Scientist: The target is the RiboL-PSP-HEPN domain-containing protein from Actinorugispora endophytica: MNHAVVLRLASEFQGFSRQLHTESLDFLKGRLLPGQPQFWTYLLVPYTKASILNTGNATAKALAEDFGLFGVLLWEKLRQTYPGQVDAWRRELNWLNKARNALAHEDYNQLVKLTADSVSIDDARARKWKTVLDELTEGIDRIVGDHFGIVFGVRPW

The starting minibinder is: ELKKLMEKAMKNMDDDEREELKAGFRQYKRAKKLVEELKEIMKSFTPEEREETRNFIKFLYSILANLEDKFEEVAQ

The two are predicted to dock like this:
Amino acid sequence: MNHAVVLRLASEFQGFSRQLHTESLDFLKGRLLPGQPQFWTYLLVPYTKASILNTGNATAKALAEDFGLFGVLLWEKLRQTYPGQVDAWRRELNWLNKARNALAHEDYNQLVKLTADSVSIDDARARKWKTVLDELTEGIDRIVGDHFGIVFGVRPW
Amino acid sequence: ELKKLMEKAMKNMDDDEREELKAGFRQYKRAKKLVEELKEIMKSFTPEEREETRNFIKFLYSILANLEDKFEEVAQ
């Protein structure tokens, strides 16, 4: 039962991350490249087909690298805005992605390692991950929107 | 050379700081590569297309400048 919840939480956060990244790219295109349709297919590949979020999990690394191409230092801004919270969010996101991968691949050795680190996949941990992801989602959405507001003088959302 | 300086600075960082710095270095490489590709491709663009491309390159340069400032702070 808890395995399905963990996989769903990871999938939902991945979906949020990809959707926010796509919306960010659409905003950027409208501000900087309104007359450049050829960029959409070939010149923006680093933002589309080569984006790290497009090929894998929404890890702290993937978020940092892909949103970095919009000019935001995501984890630095998150720490500035939510002092004392972000290290835990990042740690829990890392553990969630390890759990997701272990469950998806039936990697029992990795599950043992998580339990040794006091990360048991149970109801309490699943609820904690949901809370962390909800908070992180709100924080990322705010930081990215604020960034575009600063850079372009207009918030996209 | 820059890589060696960054590796030395990373020894004094915790794991999260180190990972973020590595992500910044990858962002720098990706943005720089895109600038170089755009500069080459825009040679065949119309004047209007080149102007929008210059605006995009200018945006990418702001990203590179911010990352360079961060790298300099870390290397001190």
């Amino acid at each position: 039962m808890n395995h399905a919840v963990v996989l769903r939480l990871a999938s939902e956060f991945q979906g949020f991350s990809r959707q926010l990244h796509t919306e960010s790219l659409d905003f950027l295109k409208g501000r900087l490249l309104p007359g450049q349709p050829q960029f959409w297919t070939y010149l923006l590949v680093p933002y589309t087909k080569a984006s790290i979020l497009n090929t894998g999990n929404a890890t702290a690394k993937a978020l940092a690298e892909d949103f970095g191409l919009f000019g935001v230092l995501l984890w630095e801004k998150l720490r500035q805005t939510y002092p004392g919270q972000v290290d835990a969010w990042r740690r829990e996101l890392n553990w969630l992605n390890k759990a997701r991968n272990a469950l998806a691949h039936e990697d029992y050795n990795q599950l043992v390692k998580l339990t040794a680190d006091s990360v048991s996949i149970d109801d309490a941990r699943a609820r904690k991950w949901k809370t962390v992801l909800d908070e992180l989602t709100e924080g990322i959405d705010r930081i990215v929107g604020d960034h575009f507001g600063i850079v372009f003088g207009v918030r996209p959302w | 050379e820059l890589k060696k300086l960054m590796e030395k600075a990373m020894k004094n960082m915790d794991d999260d700081e180190r990972e973020e710095l590595k992500a910044g270095f990858r962002q720098y490489k990706r943005a720089k590569k895109l600038v170089e590709e755009l500069k080459e491709i825009m040679k065949s663009f119309t004047p209007e297309e080149r102007e929008e491309t210059r605006n995009f390159i200018k945006f990418l340069y702001s990203i590179l400048a911010n990352l360079e400032d961060k790298f300099e702070e870390v290397a001190q």

Colleague: Every structure and binding effect here, however plausible, is computed rather than measured.

Scientist: Take binder substitutions E19→Y in helix 2 and E49→Q in helix 3. The glutamates touch target R90 and Q36, respectively. Does this variant attach better?

Colleague: Yes, predicted attachment improves, making it the incumbent. Y19 lies against target K61 and hydrogen-bonds to E65, while Q49 keeps its partner. The binder shifts, pairing its D14 with target R90 and its D15 with K61, which may help.

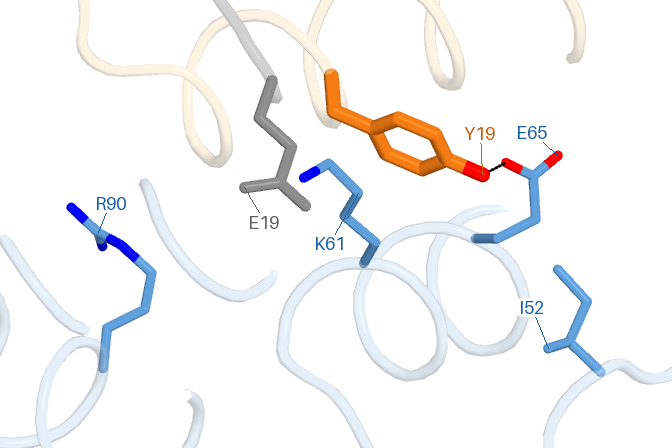
E19→Y near target K61, E65 and R90, with old side chains gray, new ones orange and target residues blue. Here and below, any dashes link polar atoms that lie close in one sampled model; the discussion ignores those that don't recur across predictions.

Scientist: What about E20→W and E52→S? E20 hydrogen-bonds to the target's L74–E76 backbone, and E52 to its G35 and Q36. Better, worse or the same?

Colleague: Far worse, by prediction. W20 rests on target W75 and E76 without those bonds, S52 makes little contact, and the binder shifts. Losing the backbone anchors probably hurts.

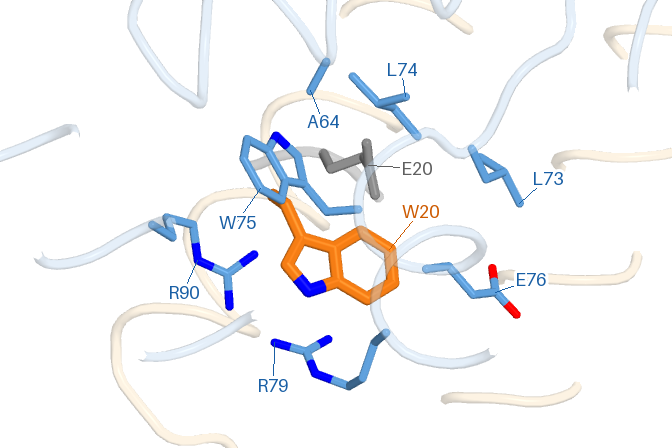
E20→W near target L74, W75 and E76.

Scientist: Any penalty from R30→F and N66→K? R30 grazes target P46 and L69; N66 hydrogen-bonds to the target's G71 backbone.

Colleague: A large predicted penalty. No reliable placement emerges, so contacts cannot explain it.

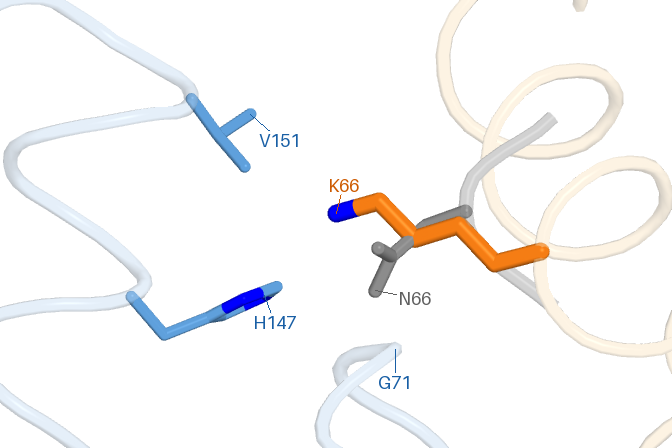
N66→K near target G71, H147 and V151.

Scientist: Could Q27→H, I63→V and K70→E cost some grip? In order, the old residues touch target L69, F70 with G71, and L73.

Colleague: No, the modelled grip tightens greatly, and all three carry forward. H27 hydrogen-bonds to the target's E65 backbone, V63 keeps the same neighbors, and E70 forms a salt bridge with target K77. Opposite charges plausibly help, though no substitution is isolated.

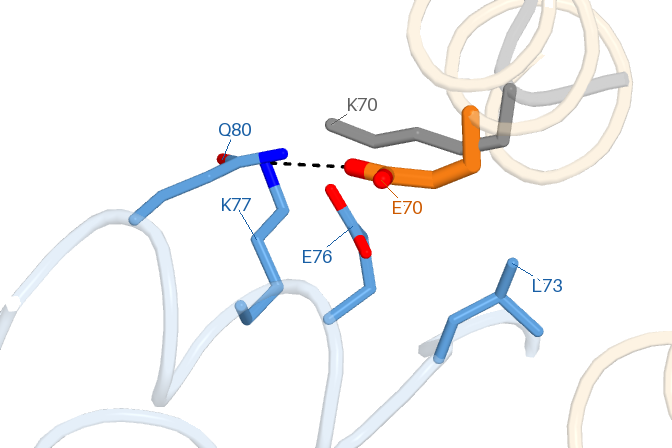
K70→E near target L73, E76 and K77.

Scientist: In helix 3, L60 leans on target Y47, and E70 pairs with target K77. Do L60→F and E70→L improve attachment?

Colleague: No, predicted attachment is much poorer. F60 still meets Y47, but leucine cannot form the salt bridge, a likely cost.

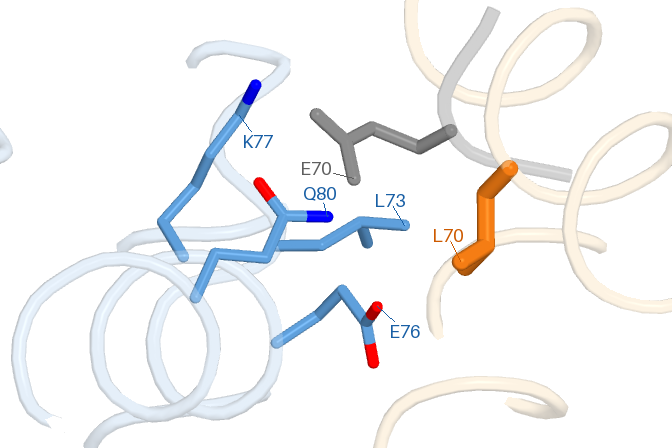
E70→L near target L73, E76 and K77.

Scientist: How do L60→D, L67→H and E70→V compare with the incumbent? Besides those positions, this involves L67, which rests on target G71 and L73.

Colleague: Far worse in the model, with no dependable arrangement. Making two greasy contacts polar while removing the acid may be too much.

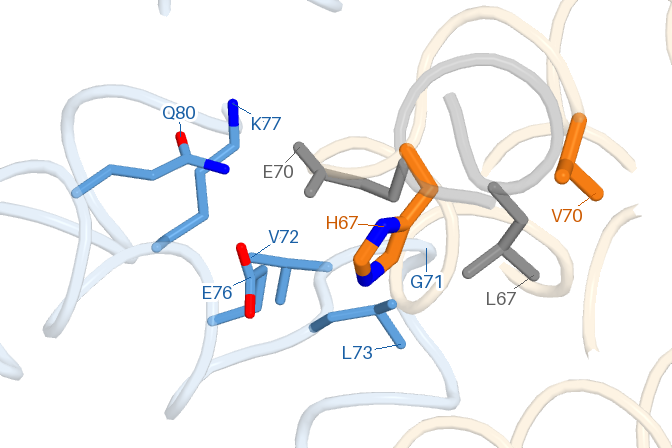
E70→V and L67→H overlaid on the incumbent's pose, near target G71, L73 and K77.

Scientist: Is there a penalty for E52→A and F71→M? E52 now touches target L33 and Q36, and F71 touches target L73.

Colleague: None predicted, and no real bonus, so the incumbent stays. A52 meets target L33 and F39, while M71 only brushes L73. Position 52 apparently needs no charge.

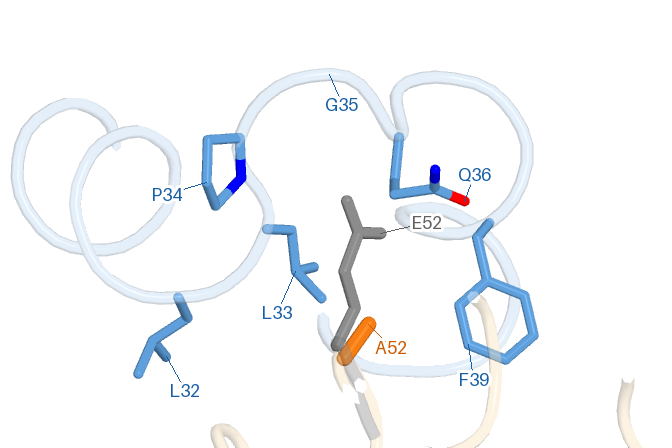
E52→A near target L33, Q36 and F39.

Scientist: In helix 2, E17 pairs with target R79 and R90, and Y19 contacts target K61 and E65. Could E17→R and Y19→E weaken the hold?

Colleague: Yes, the predicted hold loosens sharply. R17 pairs with target E76 but sits near positive R79, and E19 finds no lasting partner. Losing the tyrosine's packing probably matters.

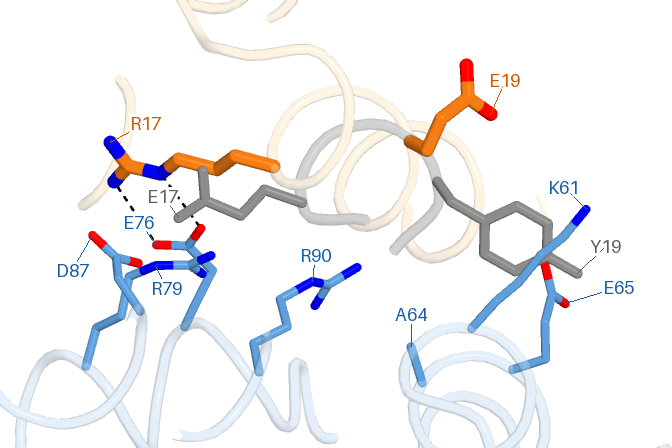
E17→R and Y19→E near target K61, E65, E76 and R79.

Scientist: With D15→E and Y19→Q, does the binder attach better? Both old residues contact target K61.

Colleague: No, far less well, the prediction says. Neither replacement keeps a steady contact, and binder D16 loses its hydrogen bond to target N94. This patch seems sensitive to shape as well as charge.

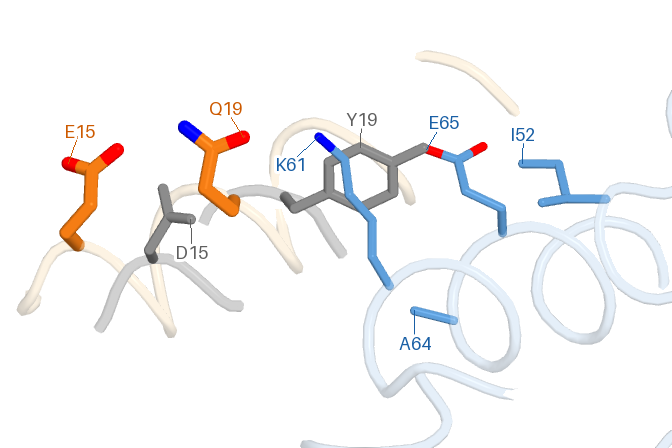
Y19→Q and D15→E near target K61 and E65.

Scientist: Where do L34→G, L60→F and E70→D rank? L34, in helix 2, has no steady contact; L60 meets target Y47, and E70 target L73 and K77.

Colleague: Worse, as modelled. D70 keeps the salt bridge, F60 moves to target L43, and G34 stays uninvolved. The contacts show no clear cause, though glycine can destabilize a helix.

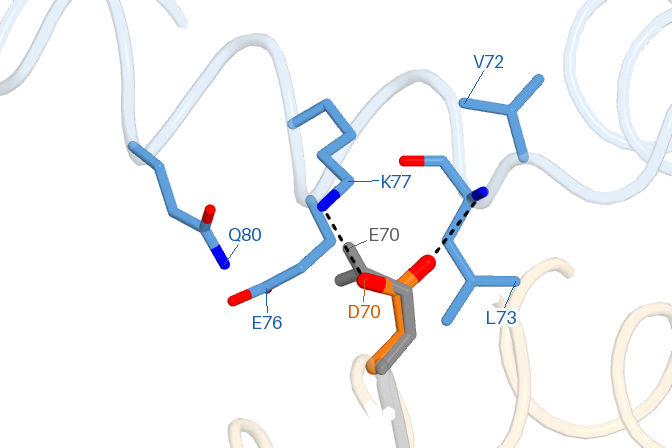
E70→D near target L73 and K77.

Scientist: Any cost to pairing E70→D with G24→I? G24, in helix 2, just skims target L73.

Colleague: A heavy predicted cost, with no convincing pose. Aspartate can reach target K77, as we saw, so I suspect isoleucine crowds the interface.

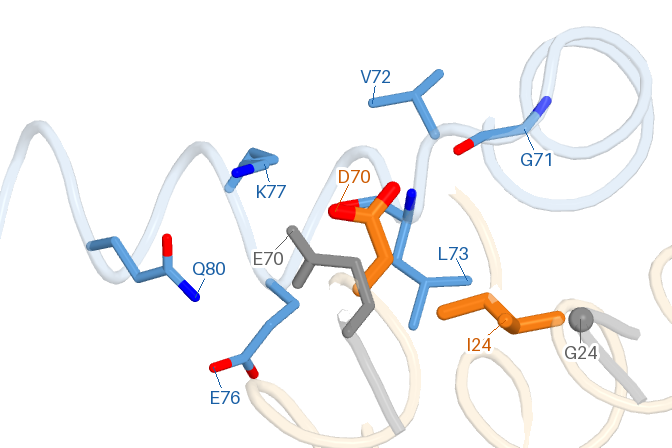
E70→D and G24→I overlaid on the incumbent's pose, near target L73 and K77.

Scientist: Might I41→Q and E52→V loosen the grip? I41, in helix 2, touches target Y42; E52 touches target L33 and Q36.

Colleague: No, the computed grip tightens, giving a new incumbent. Q41 hydrogen-bonds to Y42, and V52 adds target F39 to its neighbors. Valine plausibly suits that greasy patch, though either substitution could be responsible.

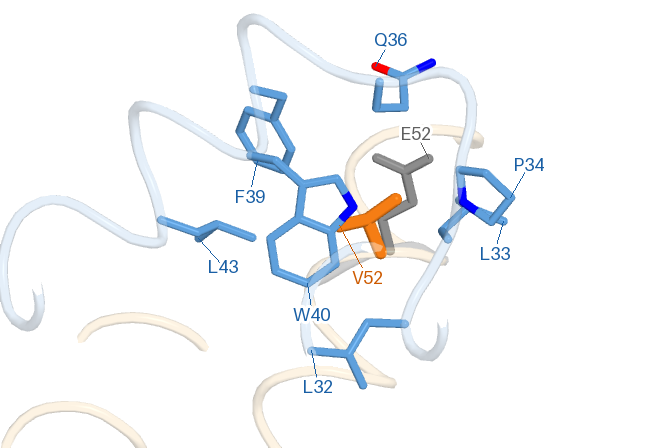
E52→V near target L33, Q36 and F39.

Scientist: Do E20→D, A23→I and N66→S help attachment? E20 holds the target's L74–E76 backbone, A23 grazes target E65, and N66 rests on target H147.

Colleague: No, predicted attachment falls. I23 gains packing on target A64 and E65, but S66 makes only slight contact. D20 trades the backbone bonds for a salt bridge with target R90, perhaps a poor exchange.

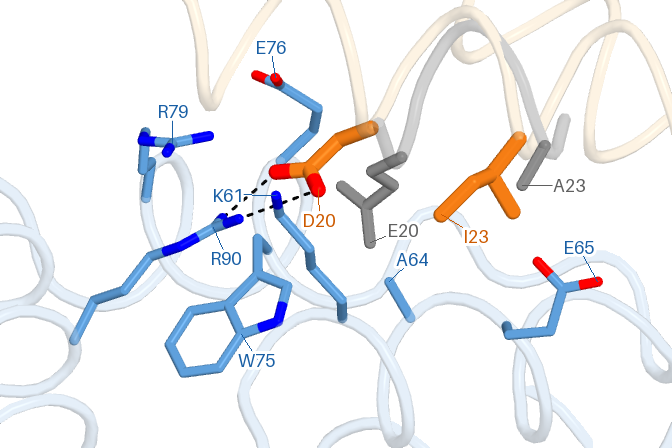
E20→D and A23→I near target A64, E65, W75 and R90.

Scientist: Are L21→Y, T53→A and L67→Y better, worse or the same? L21 and T53 brush target L73 and F39, respectively; L67 covers target G71 and L73.

Colleague: About the same in the model, so none is kept. Both tyrosines lie against target L73, Y67 hydrogen-bonds to the target's G68 backbone, and A53 remains marginal. Binder D16 loses target A60 and K61, possibly offsetting the gains.

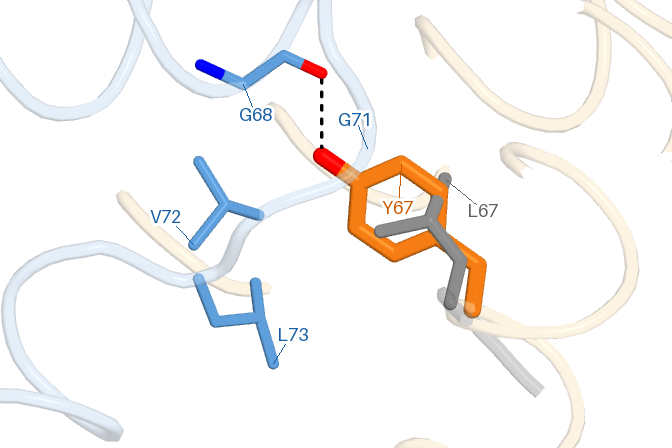
L67→Y near target G68, G71 and L73.

Scientist: Is a penalty attached to E17→R and G24→A? E17 pairs with target R90 near acidic D87, and G24 skims target L73.

Colleague: Yes, a penalty is predicted. R17 again sits between attraction to target E76 and repulsion from R79. A24 presses on target L73 while binder E20 loses target L74, hinting at crowding.

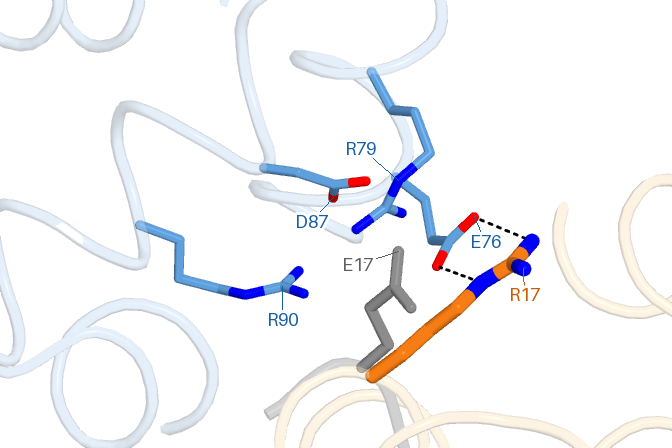
E17→R near target E76, R79 and R90.

Scientist: Could E20→D and F56→Y reduce the grip? E20 anchors the target's L74–E76 backbone; F56, in helix 3, nestles against target W40, L43 and Y47.

Colleague: Yes, the modelled grip is much weaker. D20 keeps bonds to target W75 and E76 but loses A64 and L74. Y56 hydrogen-bonds to the target's L43 backbone but leaves Y47. Both may fit their sites less well.

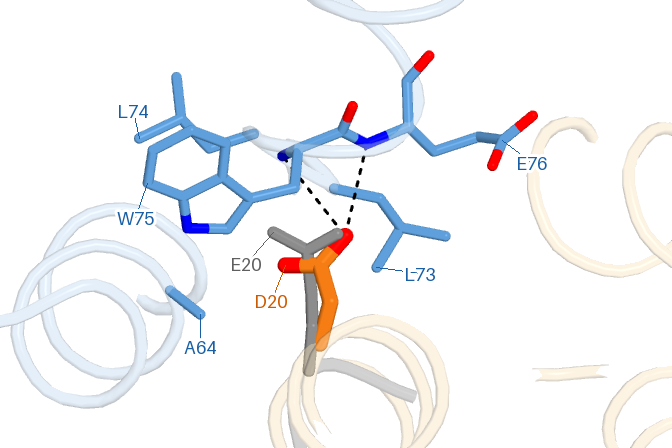
E20→D near target A64, L74, W75 and E76.

Scientist: Does combining E17→R with L21→Y improve attachment? The old residues pair with target R90 and graze target L73, respectively.

Colleague: No, predicted attachment is about as before, and the incumbent remains. Both new residues engage target E76, R17 by salt bridge and Y21 by hydrogen bond. Arginine therefore seems tolerable, depending on its company.

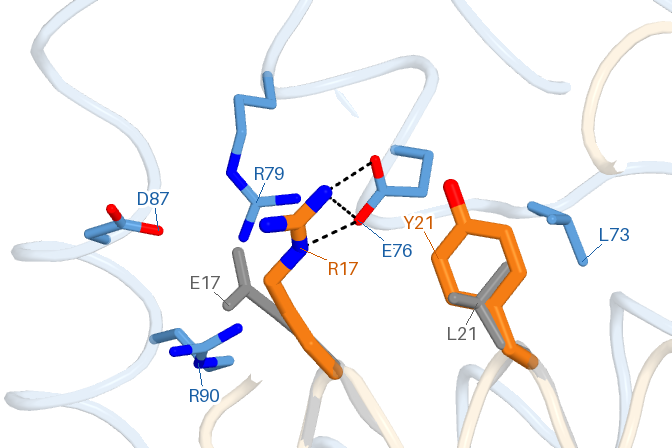
E17→R and L21→Y near target L73, E76 and R79.

Scientist: How do E17→K and F56→L compare? E17 has target R90, and F56 has target W40, L43 and Y47.

Colleague: Worse, by prediction. K17 sits near target R79 with no compensating salt bridge, and L56 keeps only L43. Repulsion and lost aromatic packing could both contribute.

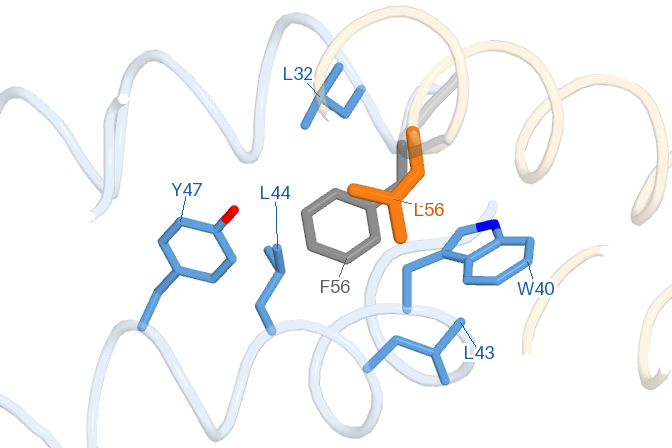
F56→L near target W40, L43 and Y47.

Scientist: Which design is best overall?

Colleague: The one carrying E19→Y, Q27→H, I41→Q, E49→Q, E52→V, I63→V and K70→E, predicted to bind far better than the start: ELKKLMEKAMKNMDDDERYELKAGFRHYKRAKKLVEELKEQMKSFTPEQREVTRNFIKFLYSVLANLEDEFEEVAQ

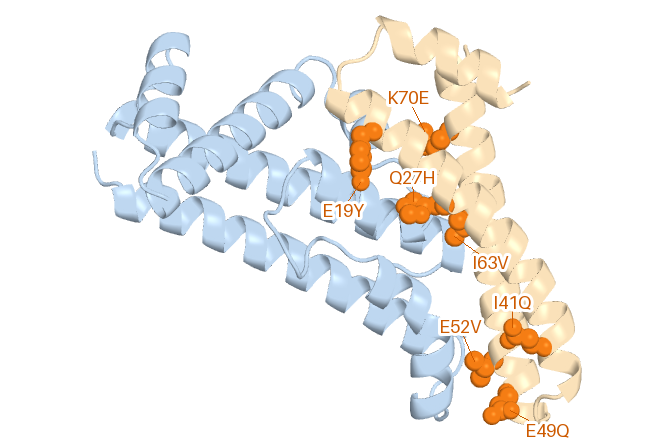
The final complex, with target pale blue, binder pale orange and substituted side chains as orange spheres.

Scientist: What does this target want from a binder?

Colleague: Around helix 2, the predictions favor acids at binder positions 14–16 facing target K61 and R90, tyrosine at 19 against target K61 and E65, and glutamate at 20 for the target's L74–E76 backbone. The favored design also has hydrogen-bonding H27 and Q41.

Along helix 3, they favor nonpolar packing: V52 by target L33 and F39, F56 by target W40, L43 and Y47, F59 by target L28, F70 and F152, and V63 by target F70. Glutamate at 70 complements target K77.

They discourage enlarging G24, removing the ring at 19, or replacing E20, F56, L60 or E70. Since substitutions always come in groups, each individual preference remains an inference.